Scientist: The target is a DUF1330 domain-containing protein from the Bacteroidota/Chlorobiota group.
Target sequence: MIYWTQLIYVREGQEEVFHQFEDVVIPLIETYNGRLLFRIRPTEDSYIGQPIEKPYEVHLVEFDTEQDFIAFSHDESRKQFLPLKEQSVETSILIQGVRL
Starting minibinder: MYRLEFEERPDTVTVRVFDDDGRPVMRLVMPNAGLSLEKKAALAAIAAANQLDPADGEEVPFLADPASRRHEVTVRLLRRGDDRRVAATVRRR

The predicted pose of the binder on its target:
């Protein structure tokens, strides 16, 4: 089992474009033996601004294997819609995890 | 109390997470962006807490500098209707 935590920072005014990207790619996770375990959209909270700036969304995704994630990342539908991610996402932080 | 140990390489930071008994329970990898210990600890704690899947609102404490036993980070994952909050606090002893 491999885990991905992603903190996603969306460009001001591009939230709808980001949601269009999510509408395509989130359903794809399950076709590659993955699961979106958590999808958190933080609200205003002074704590979230310390020491990490508040992301627009935080995701936890799991895949059965690293190869499943690699296949997901190369999916042709996902690749076709990457321009929506590039337009909407200012930056993201990716943290890979495994249970031991 | 979980403990975090950081191993920095030029391109990545590996974090080992240990439980109260000193057993390794998780390994995390993030890009090495030259972040402060406080920021690395917050990111690692957020990722670790997500994988631990705590009860809603449960606080999960991490010790980010096991050698000095300083820099505690506490994470809570909150569900409230259609949103959630992620909170991490770095504290010194």
């Amino acid at each position: 089992m491999i885990y991905w935590t992603q903190l996603i920072y969306v460009r001001e005014g591009q939230e709808e474009v980001f949601h269009q990207f999510e509408d395509v790619v989130i359903p794809l996770i399950e076709t590659y033996n993955g699961r979106l375990l958590f999808r958190i959209r933080p609200t205003e909270d002074s704590y979230i601004g310390q020491p990490i700036e508040k992301p627009y969304e935080v995701h936890l995704v799991e895949f059965d294997t690293e190869q499943d994630f690699i296949a997901f990342s190369h999916d042709e539908s996902r690749k076709q819609f990457l321009p929506l991610k590039e337009q909407s996402v200012e930056t993201s932080i990716l943290i890979q995890g495994v249970r031991l | 109390m979980y403990r975090l140990e950081f191993e920095e390489r030029p391109d990545t930071v590996t974090v080992r997470v240990f439980d109260d008994d000193g057993r390794p329970v998780m390994r995390l990898v993030m890009p090495n962006a030259g972040l402060s210990l406080e920021k690395k600890a917050a990111l690692a704690a957020i990722a670790a807490a997500n994988q631990l899947d705590p009860a809603d609102g449960e606080e999960v404490p991490f010790l980010a500098d096991p050698a000095s036993r300083r820099h505690e980070v506490t994470v809570r994952l909150l569900r409230r209707g259609d949103d959630r909050r992620v909170a991490a606090t770095v504290r010194r002893r």
Structures and binding effects alike are computed here, not measured, so experiments might show something different. If we make E38→A and N50→H together, do we lose affinity?

Colleague: Yes, predicted affinity falls sharply, so the starting design stays the parent, meaning the best design so far. Both residues are on the binder's first helix. In the parent, E38 only grazes the target's P51, while N50 packs against the target's L60. With A38 and H50, the model finds no bound arrangement it trusts, so there are no new contacts to read. The old ones don't explain so large a drop, and the pair can't be split.

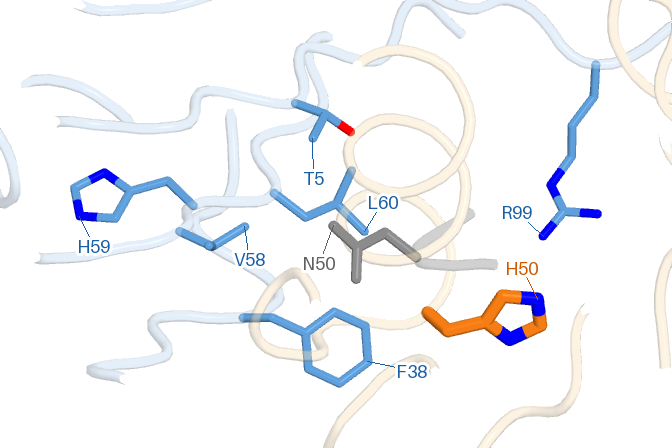
N50→H laid onto the parent's pose, with the old side chain gray, the new one orange and target residues T5, F38, V58, H59, L60 and R99 blue. Dashes in these pictures mark polar contacts in a single prediction; the description keeps to bonds found in a majority of the models.

Scientist: Verdict on A47→F with R79→W?

Colleague: Detrimental, and by a wide margin in the predictions; the parent is unchanged. A47 is a small helix residue resting on the target's T5 and I95. R79, on a strand of the binder, has no steady contact with the target. The variant gives no dependable pose. A likely reason is size, since phenylalanine is far bulkier than alanine at a spot already in contact, but W79 came along too and may share the blame.

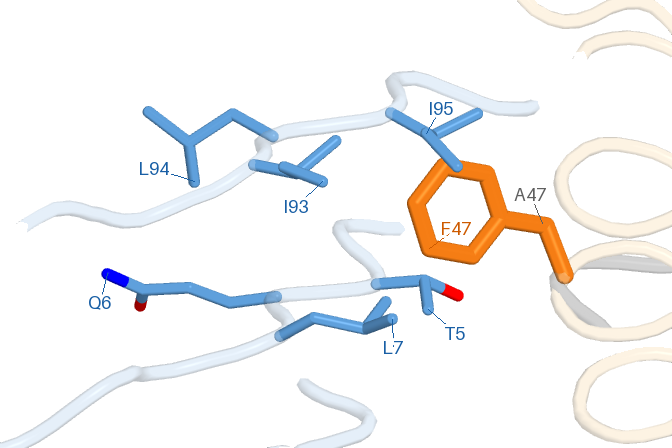
A47→F laid onto the parent's pose, with target residues T5, Q6, L7, I93, L94 and I95.

Scientist: If the binder carried L43→I and A47→N, would its binding to the target get stronger?

Colleague: No, it would weaken badly, according to the model, and the parent stays. L43 is a helix residue that packs on a greasy patch of the target: L7, I52, I93 and I95. A47 sits one turn along, on T5 and I95. Neither replacement has a trustworthy placement. Asparagine's polar side chain probably suits the neighborhood of I95 poorly. Isoleucine is as nonpolar as leucine, so its part in the loss is unclear.

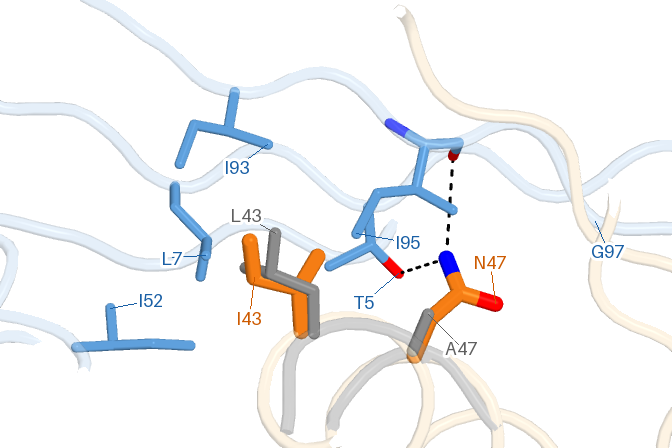
L43→I and A47→N, with target residues T5, L7, I52, I93, I95 and G97.

Scientist: How's binding affected by A47→Q plus A88→K?

Colleague: Negatively, with a large predicted loss, so the parent is kept. A47 has the same T5 and I95 contacts as before, and A88, on the binder's last strand, just reaches the target's Q50. The model can't place the variant with confidence. Glutamine is both longer and more polar than alanine, which may be a poor match for I95. K88 can't be cleared or blamed from this pair.

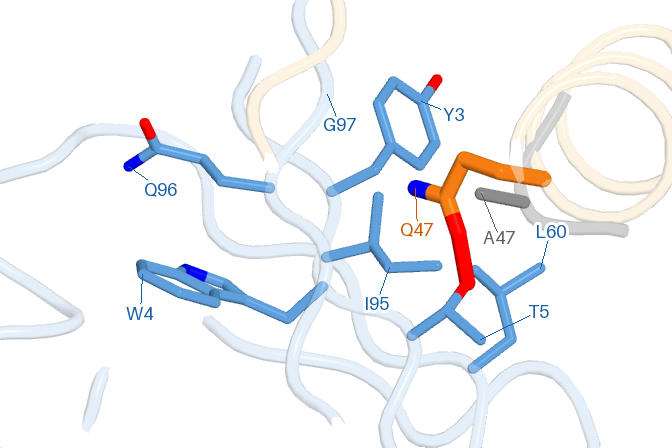
A47→Q, with target residues Y3, W4, T5, L60, I95, Q96 and G97.

Scientist: Could you check for me whether K39→F and V86→I give the target a stronger partner than the parent?

Colleague: No, a much weaker one is predicted, and the parent holds. K39 lies along the target's P51 and I52 from the helix. V86, on the last strand, has light contact with I40, Y47 and I48. The variant has no reliable pose. Both newcomers are nonpolar and face partly nonpolar target residues, so the contacts don't explain the failure.

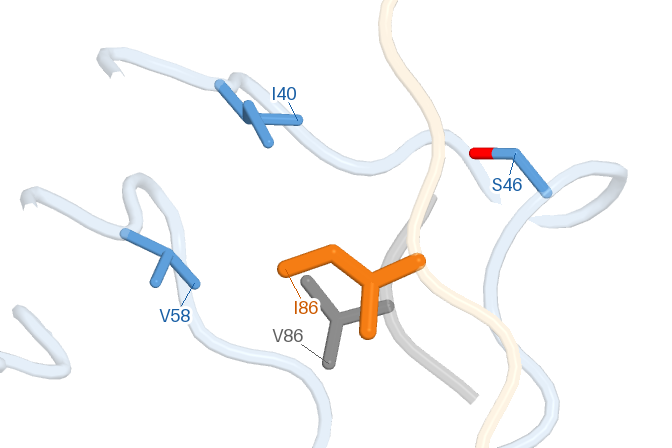
V86→I, with target residues I40, S46 and V58.

Scientist: If we make Q51→Y and L77→Y, do we lose affinity?

Colleague: Yes, predicted affinity falls, though less drastically, and the parent stays. Q51, near the helix's end, packs on the target's Y3 and G97, and its backbone hydrogen-bonds to R99. Y51 keeps that backbone bond and the Y3 contact, adds L60 and a hydrogen bond to T5, but gives up G97. Y77 merely brushes F38, where L77 had no steady contact. Perhaps the large ring fits less well beside G97; the extra hydrogen bond evidently doesn't rescue the pair.

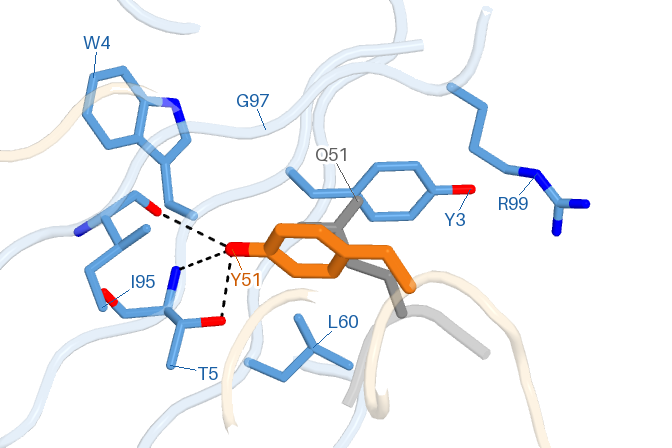
Q51→Y, with target residues Y3, W4, T5, L60, I95, G97 and R99.

Scientist: Verdict on L43→R and R79→W?

Colleague: Detrimental, again by a large predicted margin, with no change of parent. L43 is the leucine on L7, I52, I93 and I95, and R79 still has no steady target contact. No convincing pose comes out. Arginine would bring a positive charge to four nonpolar target side chains, a likely mismatch. W79's effect remains unseparated.

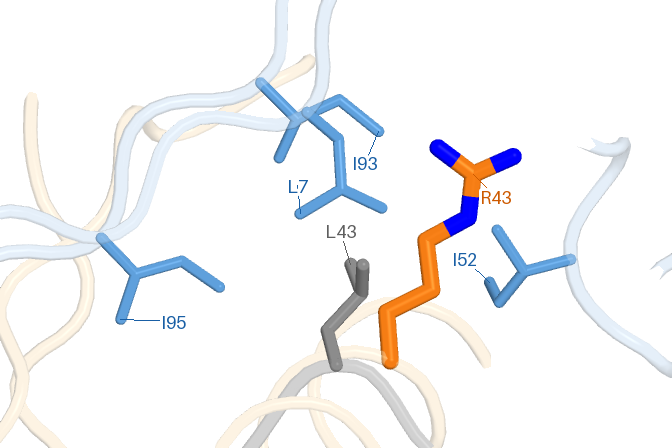
L43→R laid onto the parent's pose, with target residues L7, I52, I93 and I95.

Scientist: If the binder carried Q51→M and R84→Y, would its binding to the target get stronger?

Colleague: Yes, it is predicted to get stronger, and both substitutions carry forward into the new parent. M51 keeps Q51's contacts with Y3 and G97 and its backbone hydrogen bond to R99, and also packs on V98. On the last strand, R84 packed on F38 and I40; Y84 covers those plus P42 and V58. Swapping polar or charged side chains for more nonpolar ones probably suits these surfaces, though we can't say which change matters more.

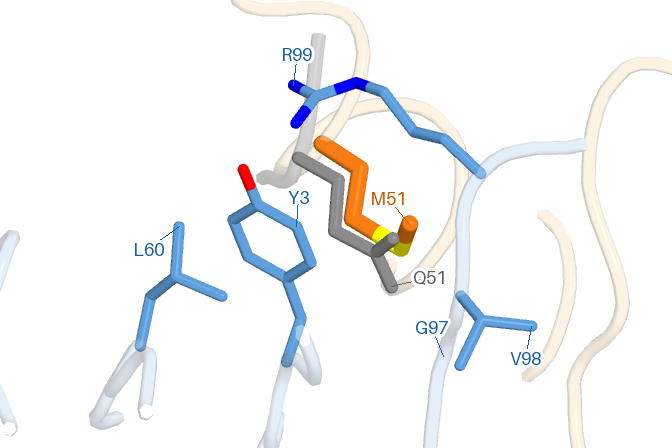
Q51→M, with target residues Y3, L60, G97, V98 and R99.

Scientist: How's binding affected by M51→W and Y84→F?

Colleague: Negatively, and strongly so in the predictions; the parent keeps M51 and Y84. W51 holds on to Y3 and the backbone bond to R99, and packs on R99 as well, but loses G97 and V98. F84 keeps F38 and I40, trades P42 and V58 for Y47, and gains a backbone-to-backbone hydrogen bond with S46. Elsewhere M26 picks up Y3 and R85 drops S46. Tryptophan may simply be too bulky at 51, where tyrosine also lost G97.

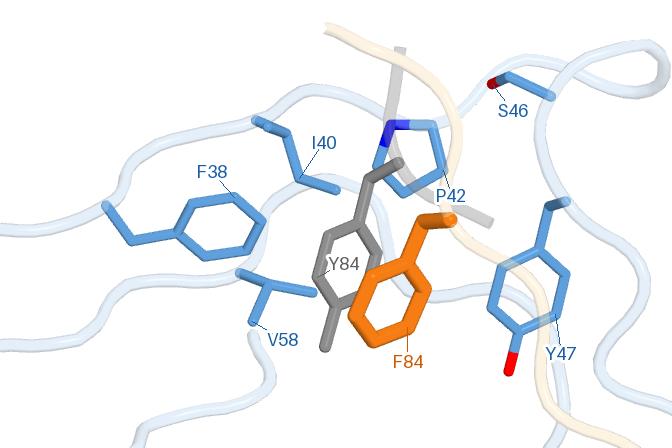
Y84→F, with target residues F38, I40, P42, S46, Y47 and V58.

Scientist: Could you check whether N50→L and D53→Q give a stronger partner than the parent?

Colleague: Yes, a stronger partner is predicted, and both join the parent. On the helix, N50 touched F38 and L60; L50 keeps only F38. Q53, in the loop that follows, now packs on F38, where D53 had no steady contact. The binder's R80 also gains a salt bridge with the target's D45, while L43 loses I95. Leucine's nonpolar side chain plausibly suits F38 better than asparagine's, but the two substitutions aren't tested apart.

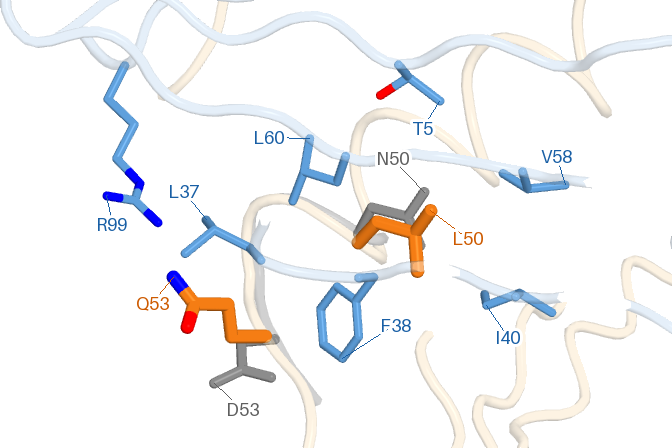
N50→L and D53→Q, with target residues T5, L37, F38, I40, V58, L60 and R99.

Scientist: If we make A47→F and Y84→E, do we lose affinity?

Colleague: Yes, a large loss is predicted, and the parent is unchanged. This time there is a pose to read: F47 keeps T5 and I95 and adds L7, while L43 lets go of L7. E84 still packs on F38 and I40, as Y84 does in this parent. The salt bridge from R80 to D45 disappears. A negative charge against F38 and I40 is probably unfavorable, and F47's added contact clearly doesn't make up for the pair's losses.

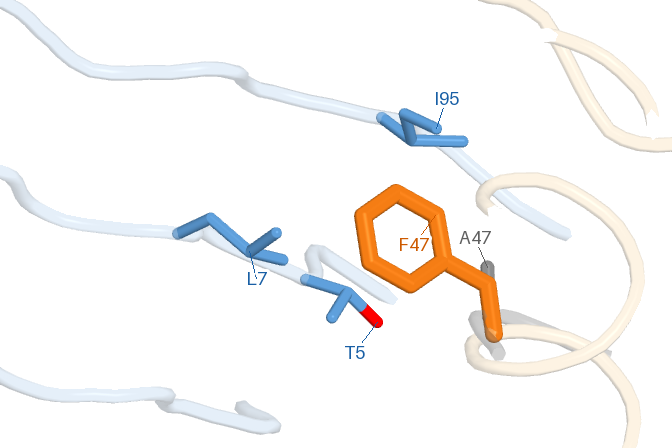
A47→F, with target residues T5, L7 and I95.

Scientist: Verdict on A47→T with A87→W?

Colleague: Detrimental, as predicted, though not among the steepest drops; the parent stays. T47 touches the same T5 and I95 as A47. A87, on the last strand, packs on Y47, whereas W87 moves to S46 and I48 and its side chain hydrogen-bonds to the backbone of D45. L43 regains I95, but R80 loses its salt bridge with D45. With contacts both won and lost, the list doesn't settle the cause.

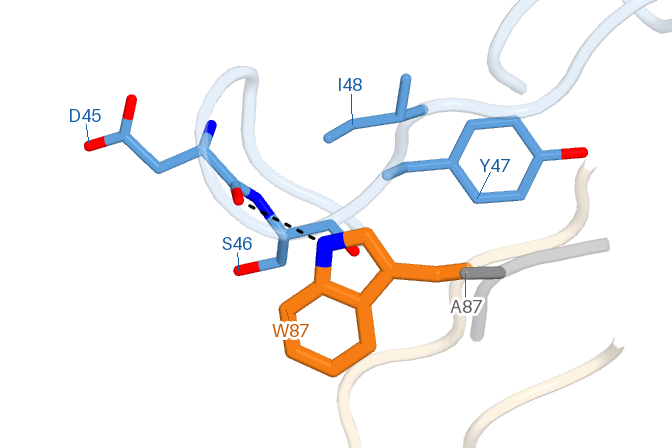
A87→W, with target residues D45, S46, Y47 and I48.

Scientist: If the binder carried R27→F and L50→V, would its binding to the target get stronger?

Colleague: No, the prediction is that it would weaken, and the parent keeps R27 and L50. R27 is on a strand that pairs with the target's edge. F27 retains its backbone hydrogen bond with V98 and its packing on V98 and L100. V50 stays on F38 and adds L60. The visible losses are elsewhere: L43 leaves L7, and the R80 salt bridge with D45 goes. The direct contacts of the two new residues don't account for the result.

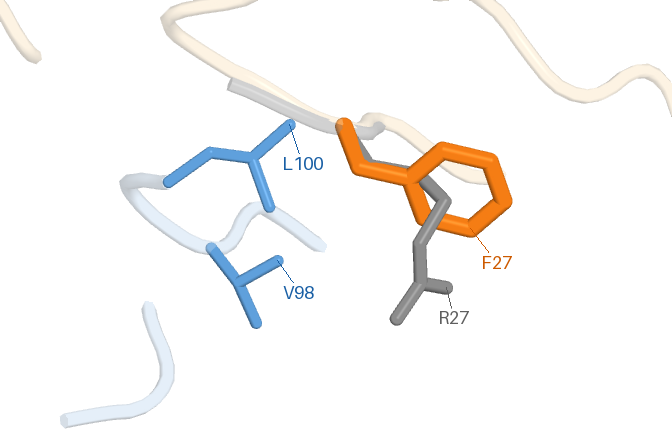
R27→F, with target residues V98 and L100.

Scientist: How's binding affected by E38→V and A42→L?

Colleague: Positively, by prediction, and both are carried forward. V38 stays on P51, as E38 was. A42 touched I52 alone; L42 covers P51 and I52. The gain comes despite L43 losing L7 and I52, and R80 losing its salt bridge with D45. More nonpolar surface against P51 and I52 is a reasonable explanation, with credit shared between the two.

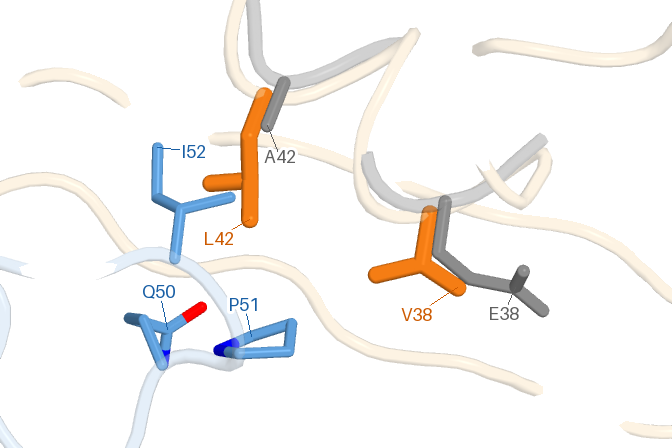
A42→L and E38→V, with target residues Q50, P51 and I52.

Scientist: Could you check whether I46→L and D83→N give the target a stronger partner than the parent?

Colleague: No, an equivalent one is predicted, so the parent stays as it is. On the helix, I46 packs on Y47, while L46 turns to L7. On the last strand, D83's side chain hydrogen-bonds to T43, including its backbone, and to S46. N83 keeps S46, switches to the backbone of R41 and packs on I40. L43 regains L7, and M30 loses I95. Both 83 side chains are polar and can hydrogen-bond, which may be why little changes overall.

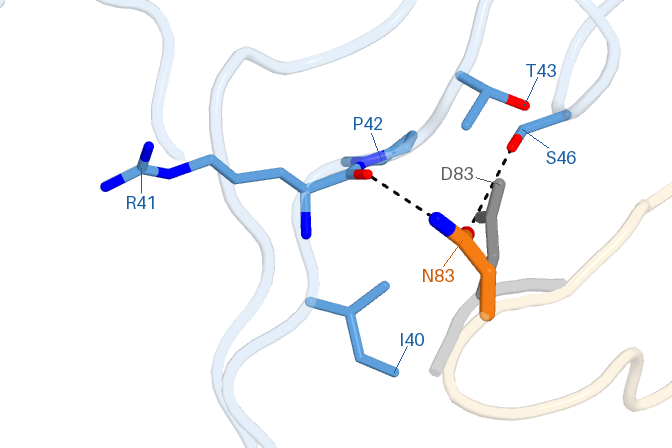
D83→N, with target residues I40, R41, P42, T43 and S46.

Scientist: If we make R27→N and I46→P, do we lose affinity?

Colleague: Yes, a severe loss is predicted, and the parent is kept. R27 has its backbone pairing with V98 and its packing on V98 and L100; I46 packs on Y47. The variant yields no pose worth trusting. Proline tends to disrupt helices, and 46 is inside one, so that is a likely contributor. N27's share is unknown.

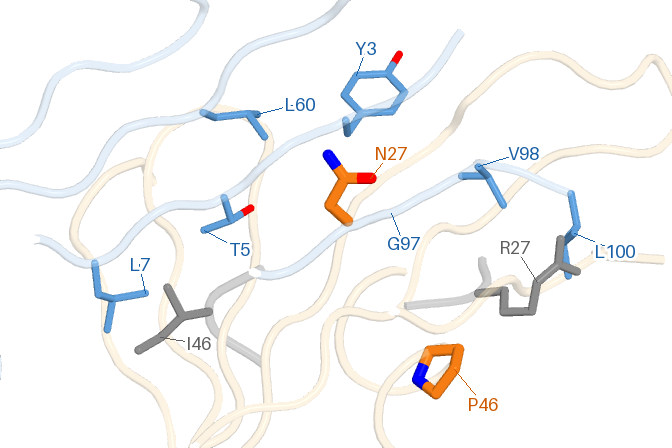
R27→N and I46→P laid onto the parent's pose, with target residues Y3, T5, L7, L60, G97, V98 and L100.

Scientist: Verdict on Y84→S and A87→Q?

Colleague: Detrimental, in the model's view, and the parent stands. Y84 packs on I40 and Y47 and hydrogen-bonds to Y47, with a backbone hydrogen bond to S46. S84 keeps only I40. Q87 packs on S46, where A87 barely met Q50. L43, L50 and L77 gain L7, L60 and F38 respectively, while I46 loses Y47 and D83 loses T43. Serine is probably too small to replace tyrosine's contacts.

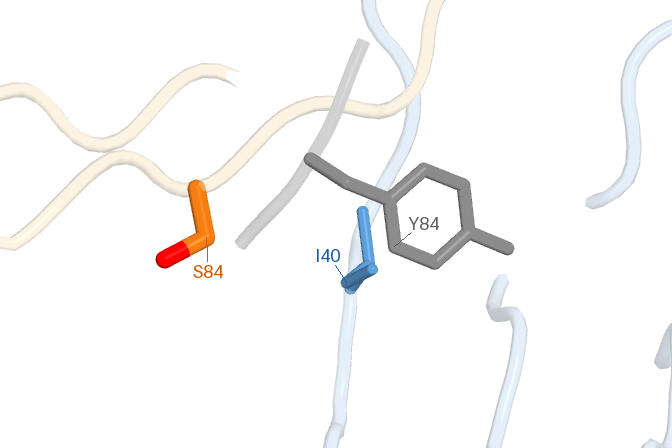
Y84→S, with the old binder laid onto the new pose and target residue I40 shown.

Scientist: Which design comes out best overall, then?

Colleague: The parent from E38→V and A42→L, which also carries N50→L, Q51→M, D53→Q and R84→Y. It is predicted to bind far better than the starting design, with a confident modelled interface.
Final binder: MYRLEFEERPDTVTVRVFDDDGRPVMRLVMPNAGLSLVKKALLAAIAAALMLQPADGEEVPFLADPASRRHEVTVRLLRRGDDYRVAATVRRR

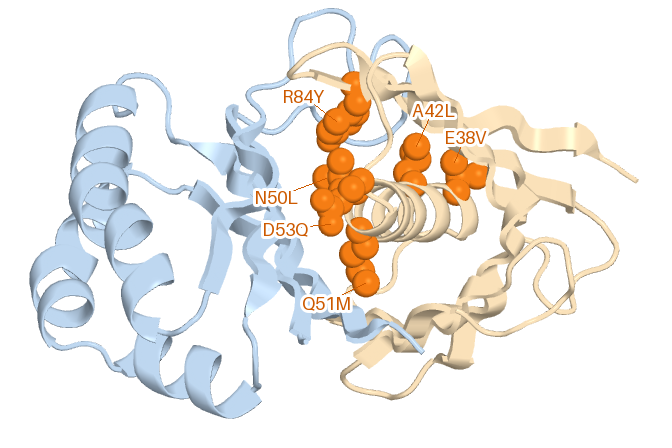
The whole final complex, with the target pale blue, the binder pale orange and the side chains that differ from the start as orange spheres.

Scientist: So what does this target want from a binder?

Colleague: The predictions favor a strand along its edge and a largely nonpolar helix beside it. Binder residues V25, R27 and V29 pair through their backbones with the target's L100, V98 and Q96. Keep R27: both variants that replace it do worse, though each has a second change.

On the helix, V38 and L42 suit P51 and I52, L50 suits F38, and M51 suits Y3, G97 and V98. Avoid large aromatics at 51. Keep L43 nonpolar, preferably leucine, and keep 47 as small as alanine: phenylalanine, asparagine, glutamine and threonine all appear in weaker pairs. Avoid proline at 46.

On the last strand, tyrosine at 84 is favored over the phenylalanine, glutamate and serine tried, again always in pairs. A polar residue at 83 helps engage the loop around T43 and S46, and aspartate and asparagine look interchangeable there. Finally, don't chase single contacts: the R80 salt bridge with D45 is absent from the best design, and several variants that gain contacts are still predicted to bind less well.